# A nanobody against a cupin domain from Leisingera aquaemixtae

A cysteine in the N-terminal loop stands out in this site on a cupin domain-containing protein from *Leisingera aquaemixtae*. Beside it lie strands rich in valine and leucine, and a loop near the C-terminus. The binder is a nanobody (VHH). Every structure and binding effect described here is computed, and none is measured.

Target sequence: MPQQGCVEVQNDQFGKEHPWHQHDTDETIVVLNGQLLFYWEGGEAICKSGDVIELPRGVRHGSKASFGDVQYLISFANVDFAR

Starting nanobody: EVQLVESGGGLVQPGGSLRLSCVGSGRLTDNHVLGWYRQAPGQEPEFLARIFPLDVTIYADSVKGRFTISRDLAKSTVYLQMDYLKPEDTAVYYCNAIDIVTKTEAWGQGTQVTVSS

The two are predicted to dock like this:
């Protein structure tokens, strides 16, 4: 289980997919480099550098590095003191 | 490794403003994610605001529209401008820095903000 810090860095290679899942926490995703295909039950979007995805807890979603390598950050509201 | 020091806290009346500063002993860069949290007695820490590379900002709903995070990388400093302060804003305020290249995290020691008439 990854340690829950404030922010996780993701570097997904072209073709990498995190298929349909959901989380117990609210998350914000910030795309830094490349493009990320992000999909949810209501649709999908191509997210690029500077784009922000607000992801409420319980929303089923997935992502894919469909257009090449992509770097993005996952930001958590809660602070985890288990260090 | 960076060390963080907060300043600018103090006593202020309701409706007032304060600006908090957080200075990094090592250079803060556009590879840092910078943030502010607070903790009131007997409560869990609360996220307030975060500024990302590319100057992307996010805010907790409780402070949106009243607090503004900003940074001055030349001064190795992140700021929290707090306006329209309320008694429920009373807490110790902490800054945080995450280097996205090294994946290291630093926290300041905190600065007390008290909003009371």
């Amino acid at each position: 289980m990854p340690q829950q810090g404030c922010v996780e860095v993701q570097n997904d290679q072209f073709g990498k997919e995190h298929p349909w899942h959901q989380h117990d926490t609210d998350e914000t995703i910030v795309v830094l480099n490349g493009q990320l295909l992000f999909y949810w039950e209501g649709g999908e979007a191509i997210c690029k550098s500077g784009d922000v995805i607000e992801l409420p807890r319980g929303v089923r979603h997935g992502s894919k590095a469909s257009f090449g390598d992509v770097q993005y950050l996952i930001s958590f509201a809660n602070v985890d003191f288990a260090r | 490794e960076v060390q963080l020091v907060e300043s600018g806290g103090g006593l202020v009346q309701p409706g007032g403003s304060l600006r908090l500063s957080c200075v990094g002993s090592g250079r803060l860069t556009d590879n840092h994610v910078l943030g502010w949290y607070r903790q009131a007695p007997g409560q869990e820490p609360e996220f307030l605001a975060r500024i990302f590379p590319l100057d992307v900002t996010i805010y907790a709903d409780s402070v949106k529209g009243r607090f503004t995070i900003s940074r001055d990388l030349a001064k190795s400093t992140v700021y929290l401008q707090m306006d329209y302060l309320k008694p429920e804003d009373t807490a110790v305020y902490y800054c945080n820095a995450i280097d996205i290249v090294t994946k290291t995290e630093a926290w300041g020691q905190g600065t007390q903000v008290t909003v009371s008439s």

Numbering is sequential along each chain, without an antibody scheme. At the start, the nanobody's CDRs cover the target's strands, while its framework meets target Cys6, Ala77, Val79 and Phe81. Each design mutates the template, meaning the best design so far, and is compared with it.

## CDR2 and CDR3 at the rim of the site

The first design combines P53V and L54I in CDR2 and ranks far lower in the prediction. In the template, binder Pro53 lightly touches target Leu32 and Leu73, and binder Leu54 brushes target Val31, Leu32, Ser49 and Gly50. The variant has no reliable pose. Such light contacts hardly explain the loss, but removing a proline and introducing β-branched residues could reshape the loop.

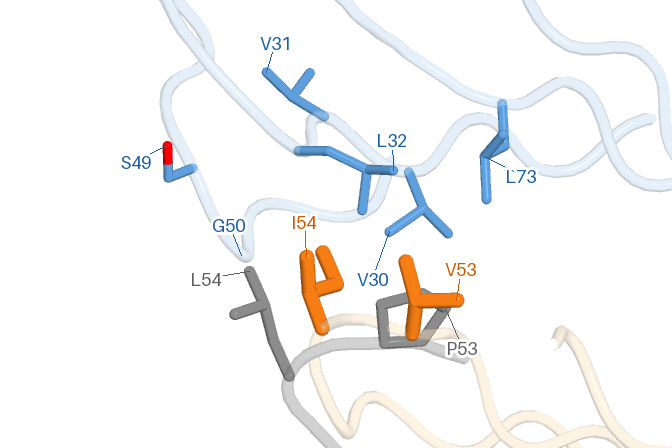
L54I and P53V are laid onto the template's pose near target Leu32, Ser49 and Gly50, with old side chains gray, new ones orange and target residues blue. Dashes in these pictures mark polar contacts in a single prediction; only those that persist from model to model count as bonds in the text.

K103S with E105F, both in CDR3, is predicted to improve binding. Binder Lys103 only grazes target Val9, and serine makes no steady contact. Binder Glu105 barely reaches target Cys6, whereas phenylalanine lies against target Gln3, Gln4 and Gly5. A flat ring plausibly suits the backbone left exposed by glycine, although neither mutation is tested alone. Both enter the template.

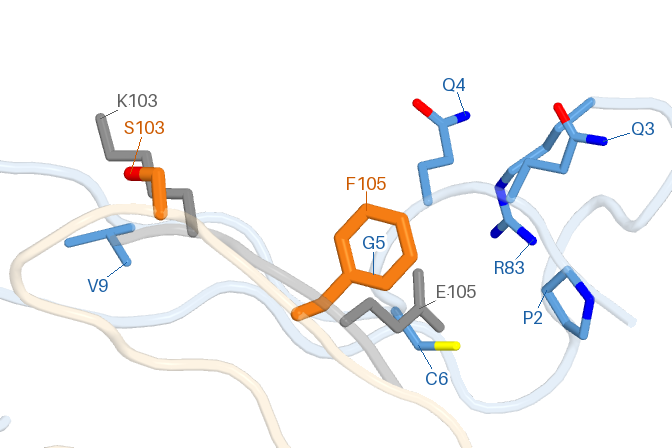
E105F and K103S are shown with target Gln3, Gln4, Gly5, Cys6 and Val9.

With P53V and L54S, the next design comes out far behind in the prediction. Binder Pro53 now rests against target Leu32, with binder Leu54 at the edge of the interface, and replacing them again leaves no dependable pose. A small polar residue and a branched hydrophobic one at position 54 give the same result, which casts suspicion on the shared P53V without isolating it.

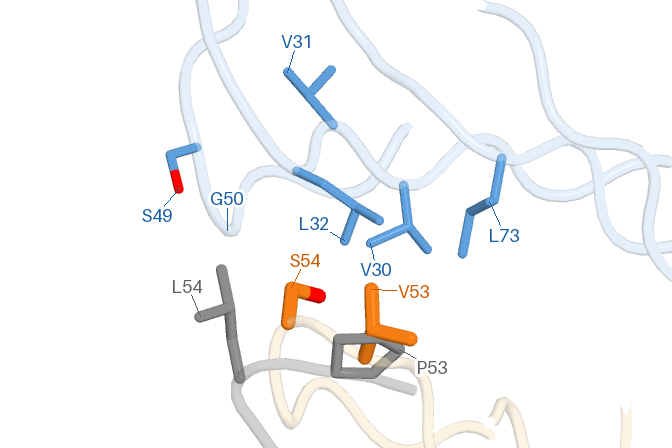
L54S and P53V are overlaid on the template's pose beside target Leu32, Ser49 and Gly50.

## The hydrophobic strands

V33L, a single mutation in CDR1, is expected to hurt greatly. Binder Val33 sits against target Val7, but with leucine the complex cannot be modelled with confidence. Both side chains are hydrophobic, so the likely difficulty is fitting a longer, differently branched one into the same space.

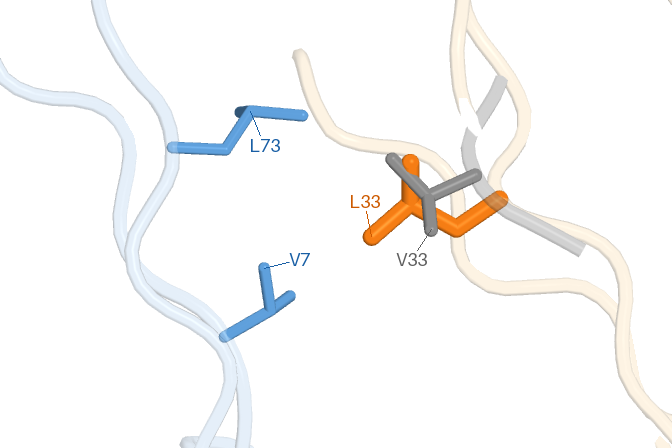
V33L is shown with target Val7 and Leu73.

The CDR3 mutation I100Y ranks higher in the prediction. Binder Ile100 covers target Val9 and Leu73, and tyrosine keeps both while extending to target Leu32. Nearby, binder Ile98 gains contact with target Cys6. The broad ring appears to cover more of this hydrophobic patch, and Tyr100 is carried forward.

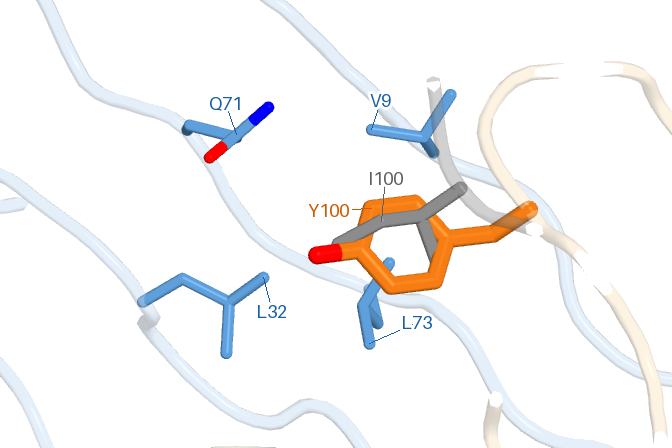
I100Y is shown among target Val9, Leu32, Gln71 and Leu73.

Pairing V56I in CDR2 with I98V in CDR3 is expected to help. Binder Ile56 meets the same target residues as valine, Val30 and Gly50, with an extra methyl group. Binder Val98 keeps target Val7 and exchanges Cys6 for Gly5. Binder Asn96 gains a hydrogen bond to the backbone of target Gly5, while binder Arg50 loses its bond to the backbone of target Phe76. The shorter residue at 98 may let the target's N-terminal loop settle closer, but the credit cannot be divided. This design becomes the template.

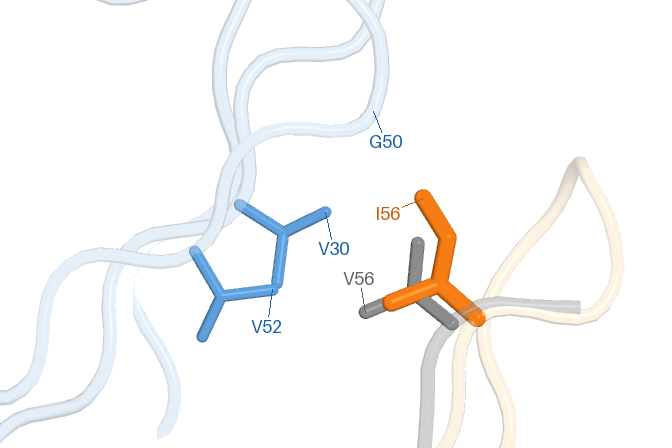
V56I is shown beside target Val30, Gly50 and Val52.

## The N-terminal loop and the contact at target Leu32

V33I in CDR1 together with F105P in CDR3 ranks far worse in the prediction. Binder Ile33 retains target Val7 and adds Leu73. Proline, however, only skims target Gln3, where binder Phe105 covers Gln4 and Gly5. Binder Asn96 and Val98 also lose target Gly5, although the bond from binder Arg50 to target Phe76 returns. The weakened hold on the N-terminal loop is a plausible cause, and crowding at position 33 may contribute.

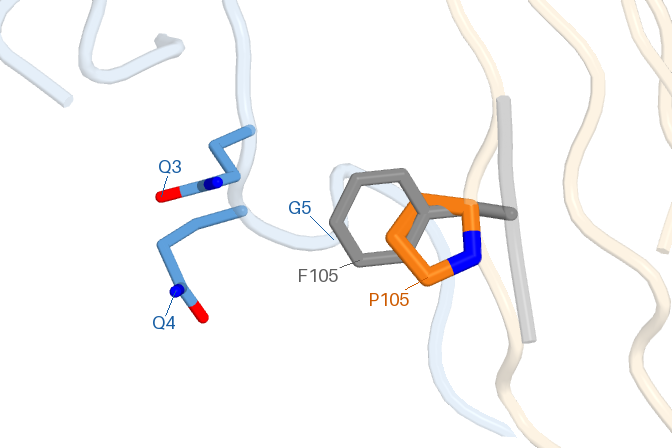
F105P is shown against target Gln3, Gln4 and Gly5.

The combination of P53N in CDR2 and V101T in CDR3 is predicted to impair binding. Binder Asn53 makes only slight contact with target Leu32, and neither valine nor threonine at binder position 101 touches the target steadily. The Arg50 bond to target Phe76 reappears here too. The loss of proline is the likelier cause, since a polar amide is a poor partner for leucine.

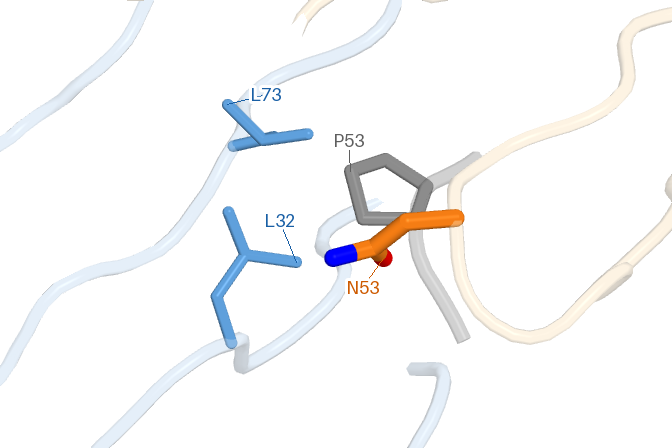
P53N is shown near target Leu32 and Leu73.

P53A on its own also comes out behind in the prediction. Alanine scarcely reaches target Leu32, and regaining the bond between binder Arg50 and target Phe76 does not compensate. This design isolates position 53 and shows that a nonpolar side chain is not enough. Proline probably supplies both a fitting surface and a backbone constraint that holds CDR2 in shape.

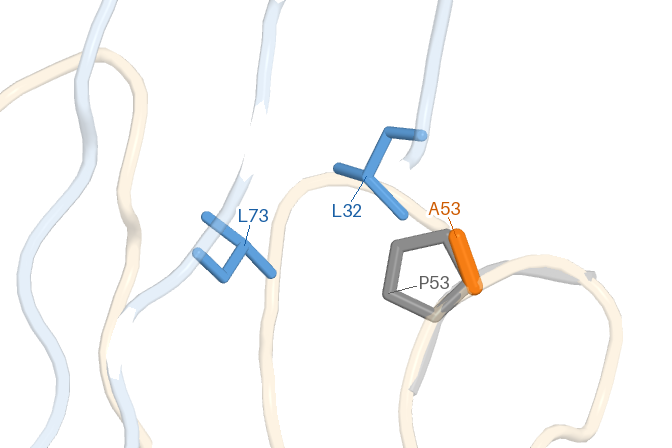
P53A is shown near target Leu32 and Leu73.

## The face around target Ser75 and Val30

A design carrying R50I in CDR2 and V98S in CDR3 ranks lower in the prediction. Binder Arg50 lies along target Val7 and Ser75, whereas isoleucine only grazes Ser75 and Ala77. Binder Ser98 gives up target Gly5 and barely meets Val7. The framework loosens as well: binder Tyr37 loses its hydrogen bond to target Phe76, and binder Gln39 and Phe47 lose target Phe81 and Ala77, respectively. Both mutations uncover target Val7, which may account for the result.

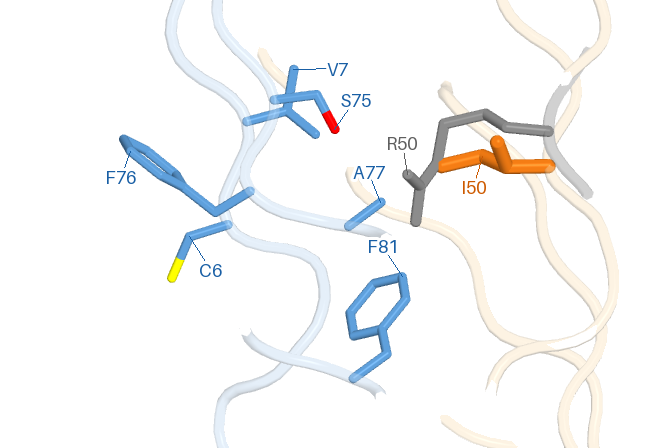
R50I is shown with target Val7, Ser75, Phe76 and Ala77.

Reverting I56V in CDR2 while making F105L in CDR3 is expected to hurt. Binder Val56 still meets target Val30 and Gly50, but binder Leu105 keeps only a faint contact with target Gly5. Binder Tyr37 and Asn96 lose their hydrogen bonds to target Phe76 and Gly5, respectively, while binder Arg50 regains Phe76. Leucine seems a poor substitute for a flat ring, though the reversion may share the cost.

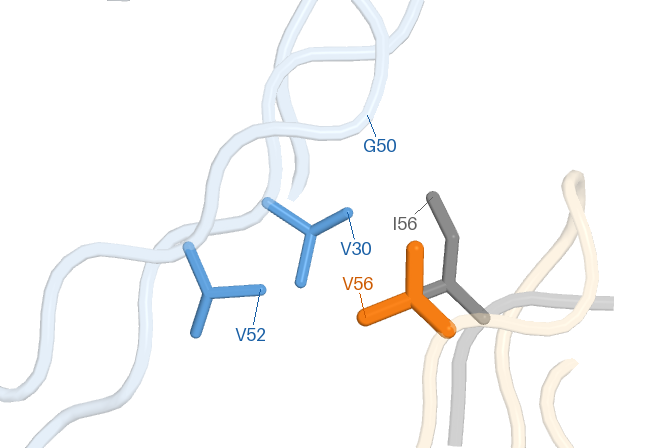
I56V is shown beside target Val30, Gly50 and Val52.

R50K in CDR2 with Y100N in CDR3 is predicted to impair binding severely. Lysine forms hydrogen bonds to target Ser75 and the Phe76 backbone but leaves Val7. Binder Asn100 retains target Leu73 and loses Val9 and Leu32, and the bond from binder Asn96 to target Gly5 disappears. The new polar contacts apparently cannot repay the loss of hydrophobic cover.

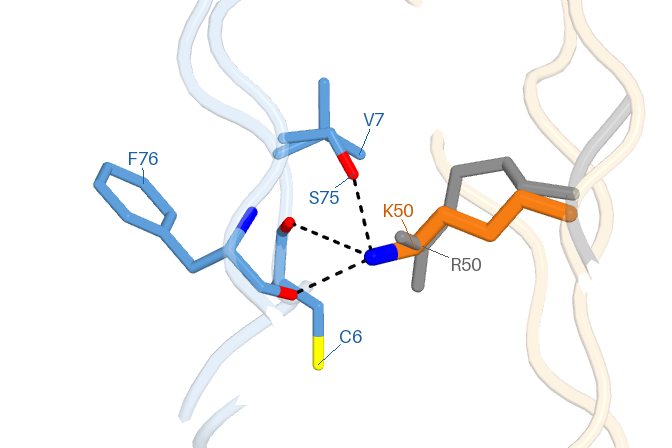
R50K is shown with target Cys6, Val7, Ser75 and Phe76.

Next, F52Y in CDR2 and V98A in CDR3 together rank worse in the prediction. Binder Tyr52 preserves the phenylalanine's contacts with target Val30, Leu73 and Ser75 and adds a hydrogen bond to Ser75. Binder Ala98 keeps target Val7 but loses Gly5, as does binder Asn96. Binder Arg50 trades target Val7 for the Phe76 bond, and binder Ile58 and Tyr94 pick up target Val52 and Met1, respectively. Alanine may be too small to support the N-terminal loop, or the added hydroxyl may be costly to bury.

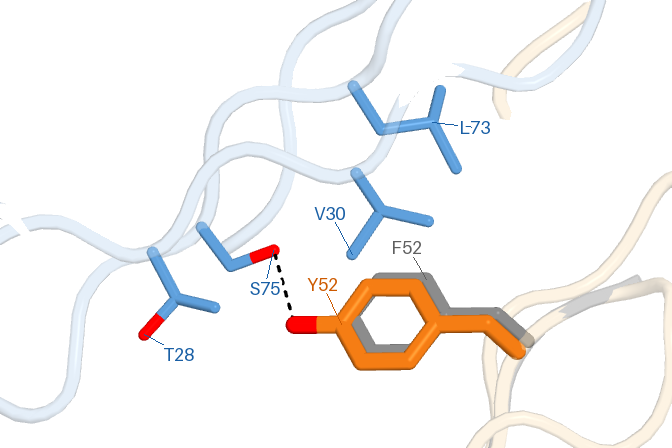
F52Y is shown among target Thr28, Val30, Leu73 and Ser75.

The CDR2 pair P53V and I56V falls far behind in the prediction. Binder Val53 only brushes target Leu32, and binder Val56 leaves target Val30 and Gly50 for a slight contact with Val52. Valine at 56 holds those contacts in designs that retain Pro53, so the shift suggests that valine at 53 displaces the loop.

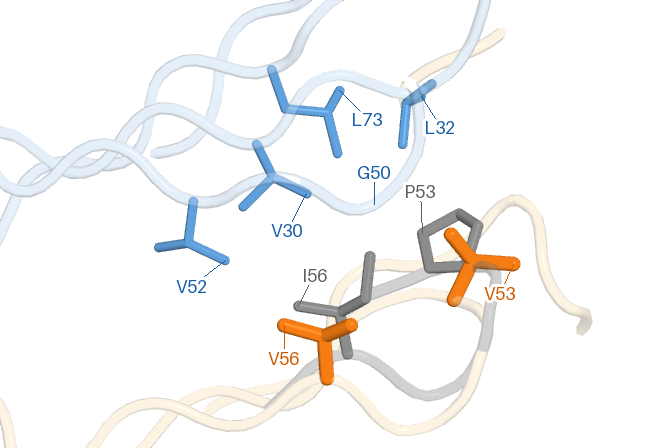
I56V and P53V are shown with target Val30, Leu32, Gly50 and Val52.

Binding is predicted to suffer with R50N and I58L, also in CDR2. Binder Asn50 forms a hydrogen bond to target Ser75 but no longer covers Val7. Binder Leu58 keeps the isoleucine's contact with target Thr28 and adds Val52. Hydrogen bonds are lost from binder Tyr37 to the backbone of target Phe76 and Ala77, and from binder Asn96 to target Gly5. Asparagine probably lacks the reach of arginine, though I58L is not tested separately.

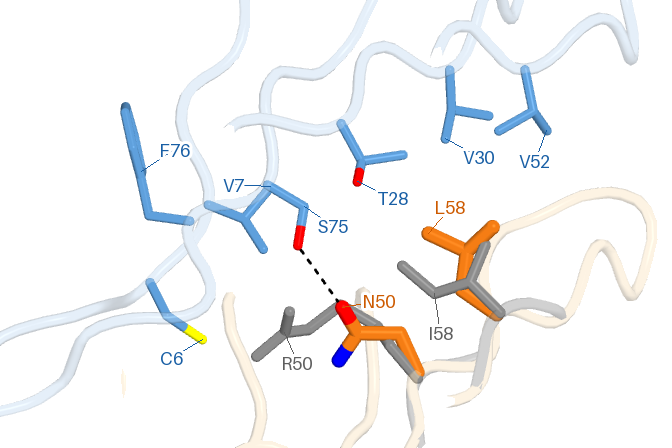
I58L and R50N are shown with target Val7, Thr28, Val52 and Ser75.

R50W with F52E, again in CDR2, ranks far lower in the prediction. In the template, binder Arg50 and Phe52 together cover target Val7, Val30, Leu73 and Ser75, but the variant yields no credible pose. A carboxylate is costly to bury against valine and leucine, and tryptophan may be too bulky. Either could be responsible.

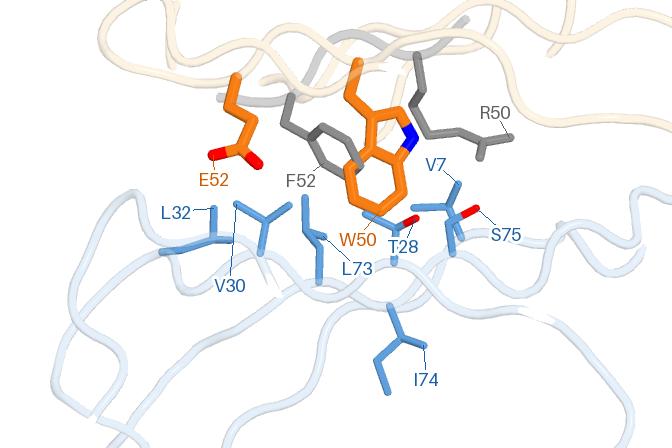
R50W and F52E are shown with target Val7, Val30, Leu73 and Ser75.

## What the target wants from a binder

The best design is the template completed by V56I and I98V, which also carries I100Y, K103S and E105F. It ranks far higher than the start in the prediction, and its modelled interface is moderately confident.

Final nanobody: EVQLVESGGGLVQPGGSLRLSCVGSGRLTDNHVLGWYRQAPGQEPEFLARIFPLDITIYADSVKGRFTISRDLAKSTVYLQMDYLKPEDTAVYYCNAVDYVTSTFAWGQGTQVTVSS

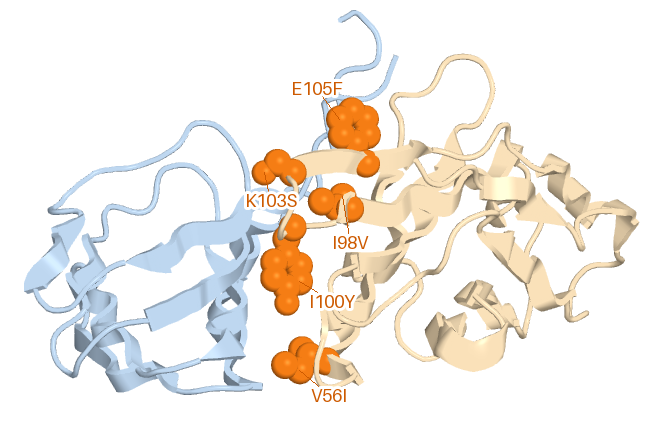
The final complex is shown with the target pale blue, the binder pale orange and the side chains that differ from the start as orange spheres.

The predictions favor hydrophobic cover on the target's strands. Binder Tyr100, the only gain isolated by a single mutation, spans target Val9, Leu32 and Leu73. In CDR2, Phe52 and Ile56 cover target Val30, Pro53 meets target Leu32, and Ile58 meets target Thr28. Target Val7 appears to suit compact valines at binder positions 33 and 98, together with the long side chain of Arg50.

At the target's N-terminal loop, the predictions favor an aromatic ring at binder position 105 and a hydrogen bond from binder Asn96 to the Gly5 backbone. Framework residues Tyr37, Gln39, Pro45, Phe47 and Trp107 hold the target's terminal loops, although none is tested by mutation.

The clearest changes to avoid are replacing binder Pro53 and putting leucine at position 33. Designs that replace Arg50, shrink position 98 below valine, or remove the ring at 52, 100 or 105 also rank lower, though always with a second mutation present. Added hydrogen bonds to target Ser75 or Phe76 rescue none of these designs, so the predictions favor preserving shape and hydrophobic contact first.